User: The target is a methylated-DNA--[protein]-cysteine S-methyltransferase from Coriobacteriales: MYYTECQTPLVGTLTLASDGTSICGCWFDSGRRFGYGADGTFERKDNLAVLEQAKDWLGRYFSGMQPDPRELPLAPRGTEFQKLVRSALLDIPYGTTVTYGDLARVIEVKSGRRQSPRAIGGAVGRNIYAVIVACHRVIGSDGSLTGFSGGIDRKAALLEFERATKSL

The starting design is a 64-residue minibinder: QDAEEEAEERVDAAIRSGDPDALLRVLLALAALLKSGGSSGFSRSSARTMARRIRRALYEIMRR

A model of the two together, with the target as the first chain:
Amino acid sequence: MYYTECQTPLVGTLTLASDGTSICGCWFDSGRRFGYGADGTFERKDNLAVLEQAKDWLGRYFSGMQPDPRELPLAPRGTEFQKLVRSALLDIPYGTTVTYGDLARVIEVKSGRRQSPRAIGGAVGRNIYAVIVACHRVIGSDGSLTGFSGGIDRKAALLEFERATKSL
Amino acid sequence: QDAEEEAEERVDAAIRSGDPDALLRVLLALAALLKSGGSSGFSRSSARTMARRIRRALYEIMRR
């Protein structure tokens, strides 16, 4: 597994991981957790083409350019349910939010099966592609910002950044 | 003293600093002006041009 770090002005350091072909993770920890409990070694490789592609995407994102996350070769990791939730997260427009209940209804339509907001919340909270797959756009029905892996402050910052820059 | 001239000076200073936090702060201030719709003495075209300069500078720094 290869990795690099991307310094951002808004939310600090993001760690990007790749298997050489696809992006396999993007998270807020300084890389301490992407090797946690894993078999094998992680090698820093800042010039790996797919990692450079992801850093370029993040550079455009934090410059307010609203890049499409589907440009990136995201590894199809996780259970079928997790992949379905990821697909729905990718459809939430920049600068908008949905509730966990809204997302559950979208998934029900896509899967043909009723989904509890609690099950949706679990899958959203296990999102392995922070920022790129916009789990920060999912909020409580009361407006609460809990459940984000980067913490409430980072979630609020991302939402405000998107709302502010959407009008540029 | 012209509000646009003052804003342009802030943009220039942020770009010269090479500090992504400073650049972001100026970008968000420009976005707020555009959103308010009530920026007296400050054209939307000028604000968008300044924002584009800031976004390019941010992008160039983050590529490194």

Where do they meet?

Expert: The binder's second and third helices lie against three target stretches: C6 to L10, E52 to M65, and E160 to L168. All structures and binding effects here are computed predictions, not measurements.

User: What does M62D do? Binder M62 packs against target T8, P9, G59 and F62.

Expert: Predicted affinity decreases sharply, and no reliable bound structure emerges. A short, charged side chain probably suits this largely nonpolar patch poorly.

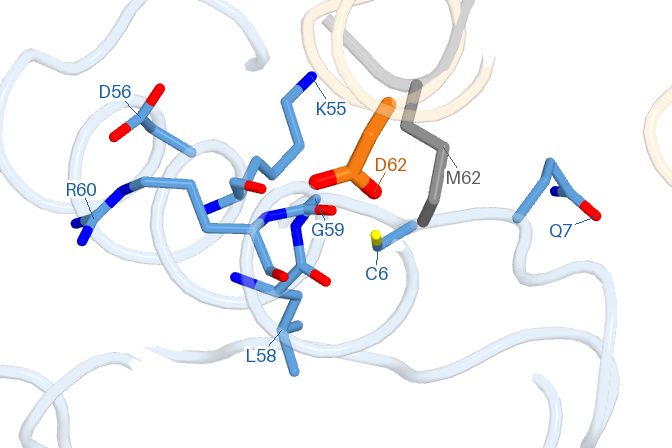
M62D overlaid on the parent's pose near target K55, L58 and G59, with the old side chain gray, the new orange and the target blue. Dashes in these pictures mark polar contacts in a single prediction; the text follows the consensus of the predictions, so the two can differ.

User: And D21N+R55Y+L58I? Binder D21 grazes target P9, while R55 and L58 rest on target S63.

Expert: This is expected to be a much weaker binder. Its placement is uncertain, and no single change can be blamed.

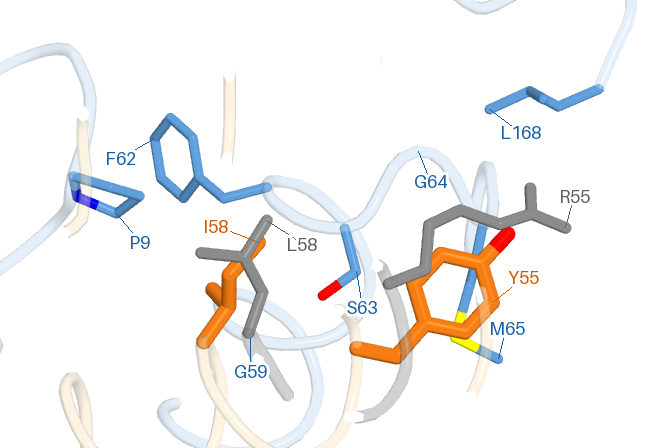
R55Y+L58I near target F62, S63 and G64.

User: What about A31L+L34Y+L58T? Binder A31 meets target A164 and L168, L34 brushes L168, and L58 contacts S63.

Expert: The combination is predicted to diminish binding greatly, leaving no dependable pose. Larger residues may crowd the target's last helix, though L58T could also contribute.

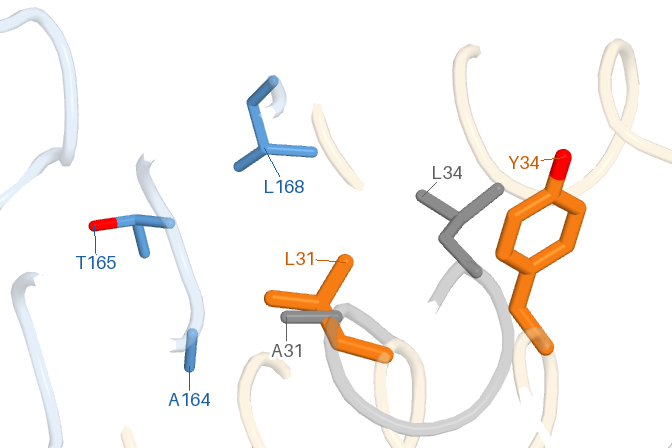
A31L+L34Y beside target A164, T165 and L168.

User: Binder P20 only skims target P9. How does P20L fare?

Expert: Predicted affinity increases substantially, making this the parent sequence. L20 covers target Q7, T8 and P9, probably because leucine reaches surface that proline cannot. Binder R55 also gains a hydrogen bond to target S63's backbone and contact with L168, while binder M62 reaches target L58.

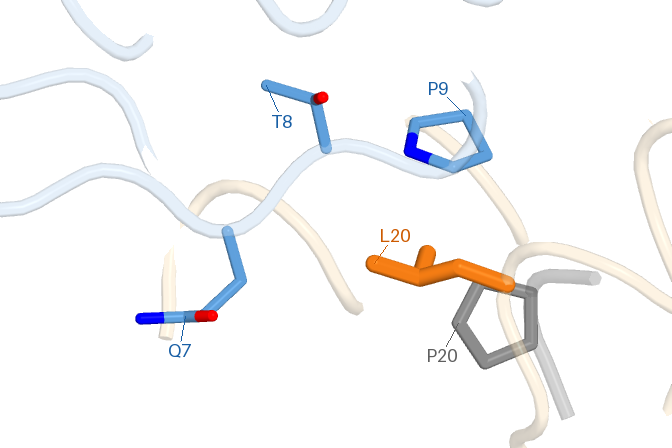
P20L beside target Q7, T8 and P9.

User: What happens with L28K? Binder L28 lightly touches target F161, A164 and T165.

Expert: Expect a far weaker binder. K28 forms a salt bridge with target E160 and packs on A164, but binder Y59 loses its backbone hydrogen bond to target S63. The salt bridge may not repay the cost of taking a charge out of water near F161.

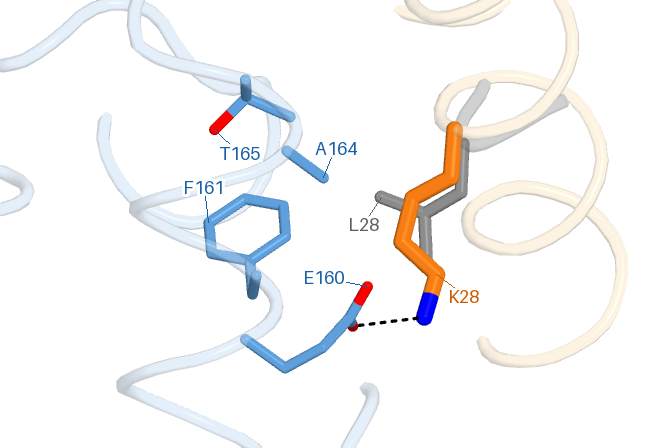
L28K near target E160, F161 and A164.

User: And D21T+L24V+M62L? Binder D21 grazes target P9 and L10, L24 covers those and F161, and M62 contacts target T8, P9, L58, G59 and F62.

Expert: Predicted affinity decreases steeply. T21 only grazes target P9, V24 loses L10, and L62 keeps just G59 and F62. Binder L28 gains target F161, but L20 loses Q7 and R55 loses L168. Shorter side chains plausibly loosen the fit, though their effects cannot be separated.

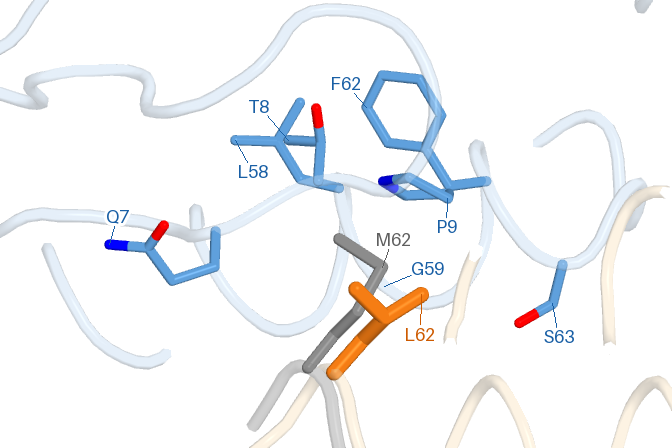
M62L near target T8, P9, G59 and F62.

User: How about L28M+K35A+L58I? All three make glancing contacts: binder L28 with target F161, A164 and T165, K35 with R163, and L58 with target P9, F62 and S63.

Expert: Together they are predicted to boost binding and become the parent sequence. M28 packs against target E160, F161 and A164, I58 meets F62, and A35 has no lasting contact. Binder A31 gains target T165, while Y59 loses its backbone bond to S63. Closer packing may explain the gain, but no one change can claim it.

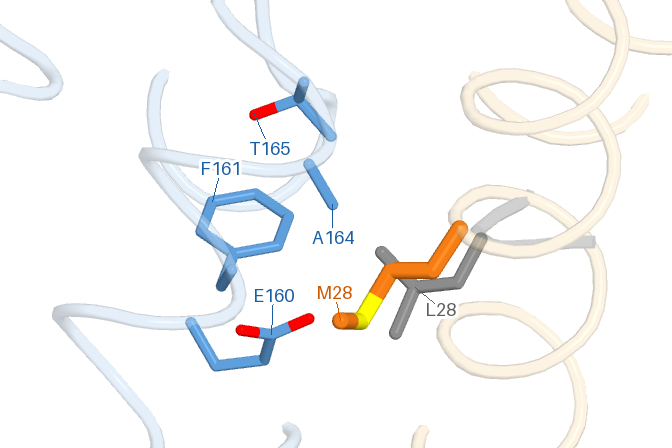
L28M beside target E160, F161 and A164.

User: Binder L27 lies against target S63 and L168. What does L27R do?

Expert: It is expected to be a much weaker binder, with no convincing bound arrangement. A long, charged side chain probably fits badly where leucine meets target L168.

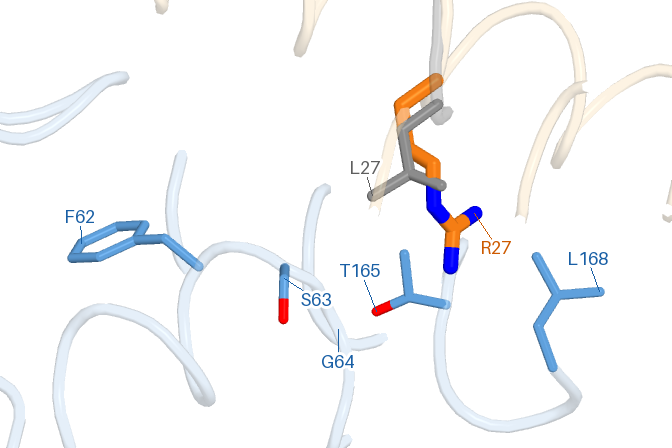
L27R near target S63 and L168.

User: And R63Q? Binder R63 makes slight contact with target K55.

Expert: This is expected to be a stronger binder and takes over as the parent sequence. Q63 hydrogen-bonds to target K55's backbone. Removing a positive charge beside that lysine may also help.

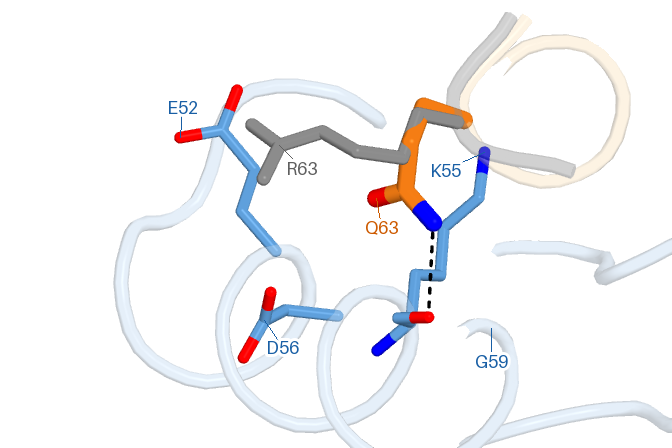
R63Q near target E52, K55 and D56.

User: What about R55Q? Binder R55 hydrogen-bonds to the backbone of target S63 and G64, bonds to S63 through its own backbone, and packs on S63 and L168.

Expert: Predicted affinity is about the same, so the parent sequence stays. Q55 keeps the interactions with target S63 but loses G64 and L168, suggesting those two are dispensable for this residue.

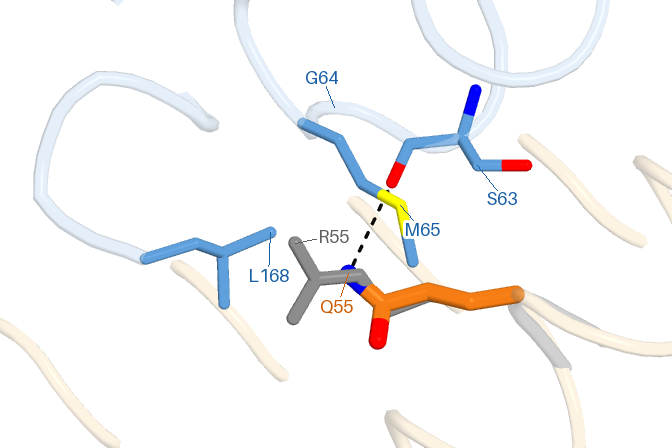
R55Q near target S63, G64 and L168.

User: How does L27R fare with Q63 present? Binder L27 still contacts target S63 and L168.

Expert: Again it is predicted to diminish binding greatly. R27 hydrogen-bonds to target S63's backbone but gives up leucine's packing. Binder A31 loses target T165, and R55 loses its bonds to the S63 and G64 backbone. One polar contact apparently cannot replace the nonpolar fit.

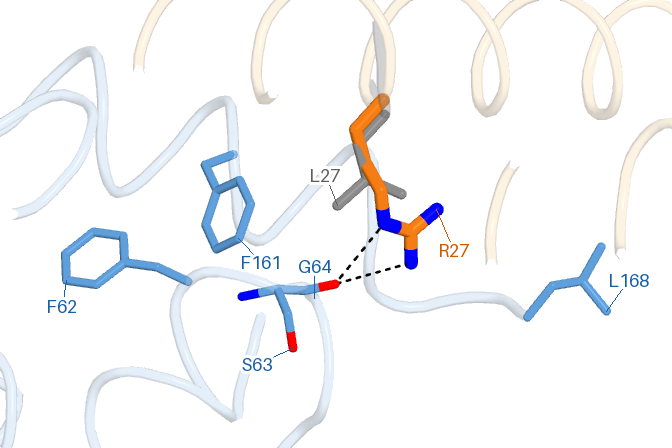
L27R near target S63, G64 and L168.

User: And A32D? Binder A32 has no persistent target contact.

Expert: Predicted binding is essentially unchanged, and the change is not kept. D32 also stays clear of the target, which probably explains why its charge is tolerated.

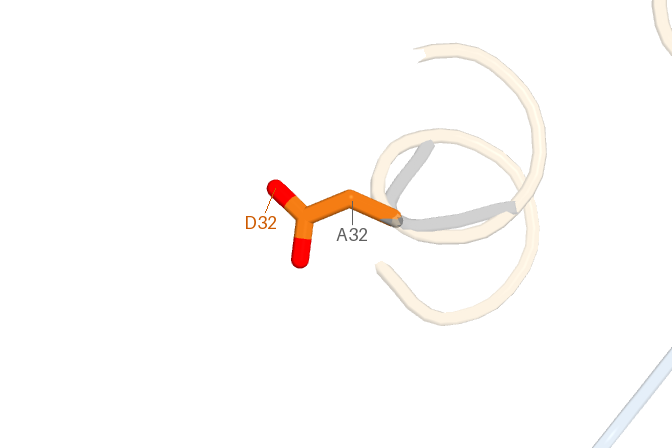
A32D, with no target residue close enough to draw.

User: What does A31G+I58V+Y59R do? Binder A31 contacts target T165 and L168, and I58 meets F62. Binder Y59 hydrogen-bonds to target D56 and packs on D56, G59 and R60.

Expert: Predicted affinity decreases markedly. G31 merely brushes target A164 and L168, while V58 keeps F62. R59 forms a salt bridge with target D56 but lies against the like-charged R60. Binder L20 loses target Q7, and R55 loses bonds to S63 and G64. Repulsion, lost packing and glycine's flexibility could all contribute.

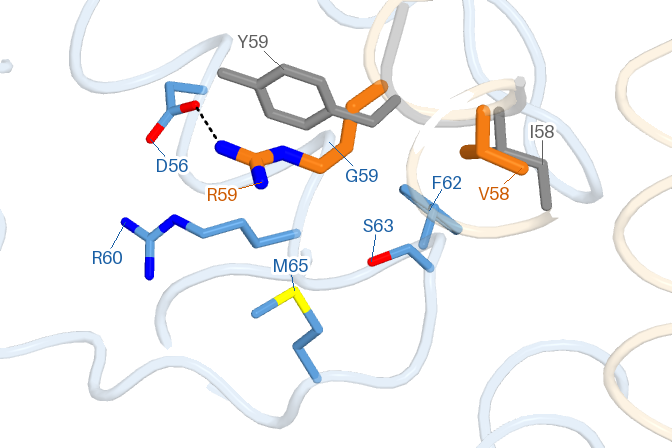
I58V+Y59R near target D56, R60 and F62.

User: And L27F+M28G+Q63Y? Binder L27 contacts target S63 and L168, M28 covers E160, F161 and A164, and Q63 bonds to K55's backbone.

Expert: A far weaker binder is expected, and its pose is unreliable. Glycine removes a packing side chain and the aromatic rings may not fit, but the cause is unresolved.

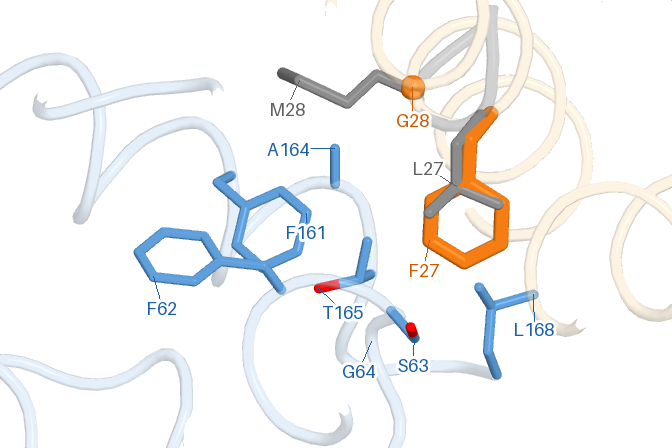
L27F+M28G near target S63, F161, A164 and L168.

User: What about R55S, given binder R55's bonds to target S63 and G64 and its packing on S63 and L168?

Expert: Predicted affinity holds roughly steady, and R55 stays. Like Q55, S55 retains only the interactions with target S63, so neither length nor positive charge seems essential.

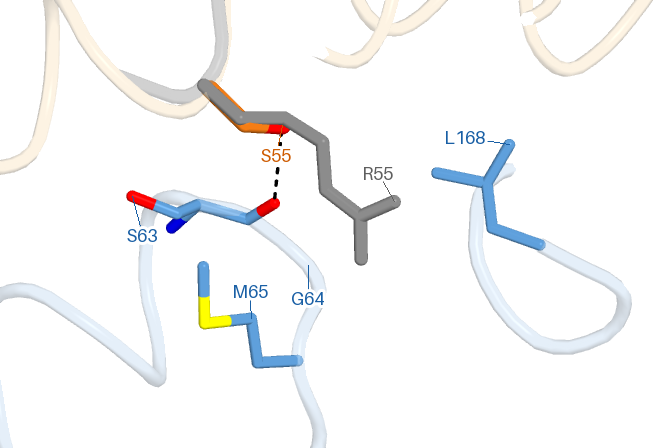
R55S near target S63, G64 and L168.

User: Binder D21 now hydrogen-bonds to target L10's backbone. How does D21N do alone?

Expert: It is expected to bind about as well and is not adopted. N21 keeps that bond and adds contact with target P9, suggesting the charge is unnecessary.

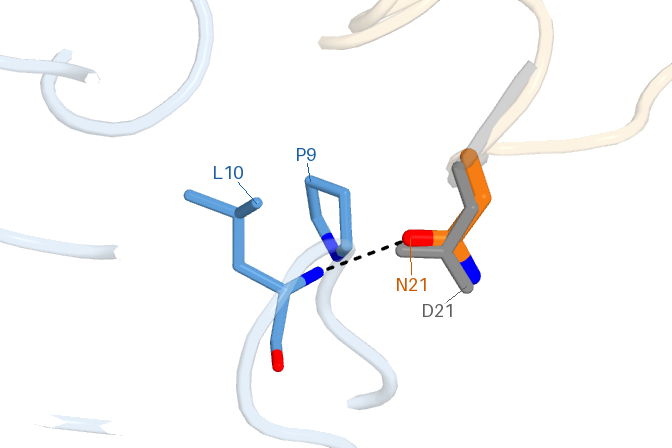
D21N beside target P9 and L10.

User: And R55E, replacing the same binder arginine at target S63, G64 and L168?

Expert: This is predicted to diminish binding severely. E55 still packs on target S63 and bonds to it through its own backbone, but loses L168 and the bonds to the target's backbone. Unlike arginine, glutamine or serine, a charged glutamate cannot donate a hydrogen bond and may repel backbone carbonyls.

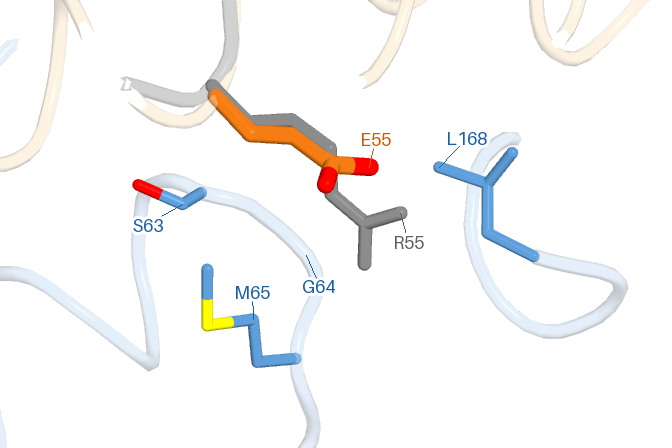
R55E near target S63, G64 and L168.

User: What does L20I do? Binder L20 covers target Q7, T8 and P9.

Expert: Predicted affinity decreases. I20 contacts only target P9, probably because isoleucine branches closer to the backbone and has less reach.

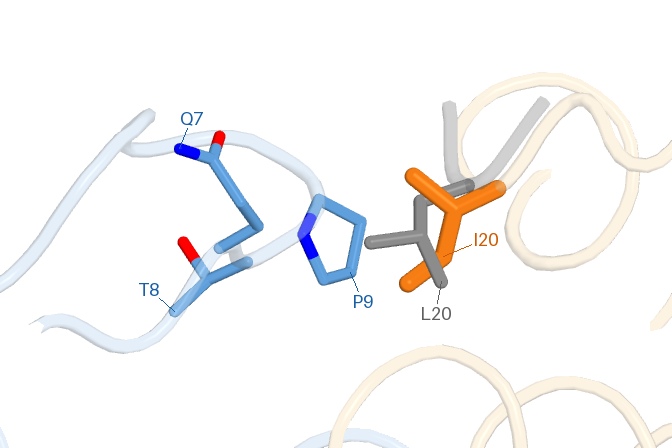
L20I beside target Q7, T8 and P9.

User: Which design is best overall?

Expert: The one carrying P20L+L28M+K35A+L58I+R63Q, which has a confidently modelled interface and is expected to be a much stronger binder than the start: QDAEEEAEERVDAAIRSGDLDALLRVLMALAALLASGGSSGFSRSSARTMARRIRRAIYEIMQR

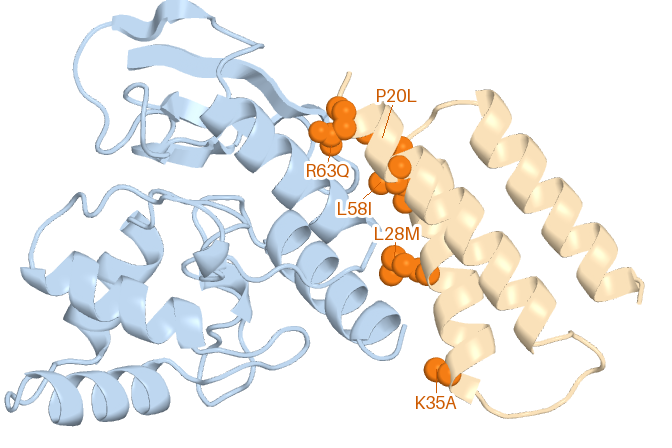
The final complex, with the target pale blue, the binder pale orange and changed side chains as orange spheres.

User: What does this target want from a binder?

Expert: The predictions favor broad nonpolar packing edged with hydrogen bonds. Binder L20 should reach target Q7 to P9, L27 should meet target S63 and L168, and M62 should fill the patch around target T8 and F62. Binder L24, M28, A31, I58 and Y59 extend that packing, though the evidence for these particular residues comes from combined changes.

At the edges, the predictions favor a hydrogen-bond donor at binder 55 (R, Q or S) for target S63's backbone, glutamine at binder 63 for target K55's backbone, and D or N at binder 21 for target L10's backbone. Avoid arginine at binder 27, lysine at 28, glutamate at 55, aspartate at 62, and shorter reach at 20. A new salt bridge is no guarantee of better predicted binding.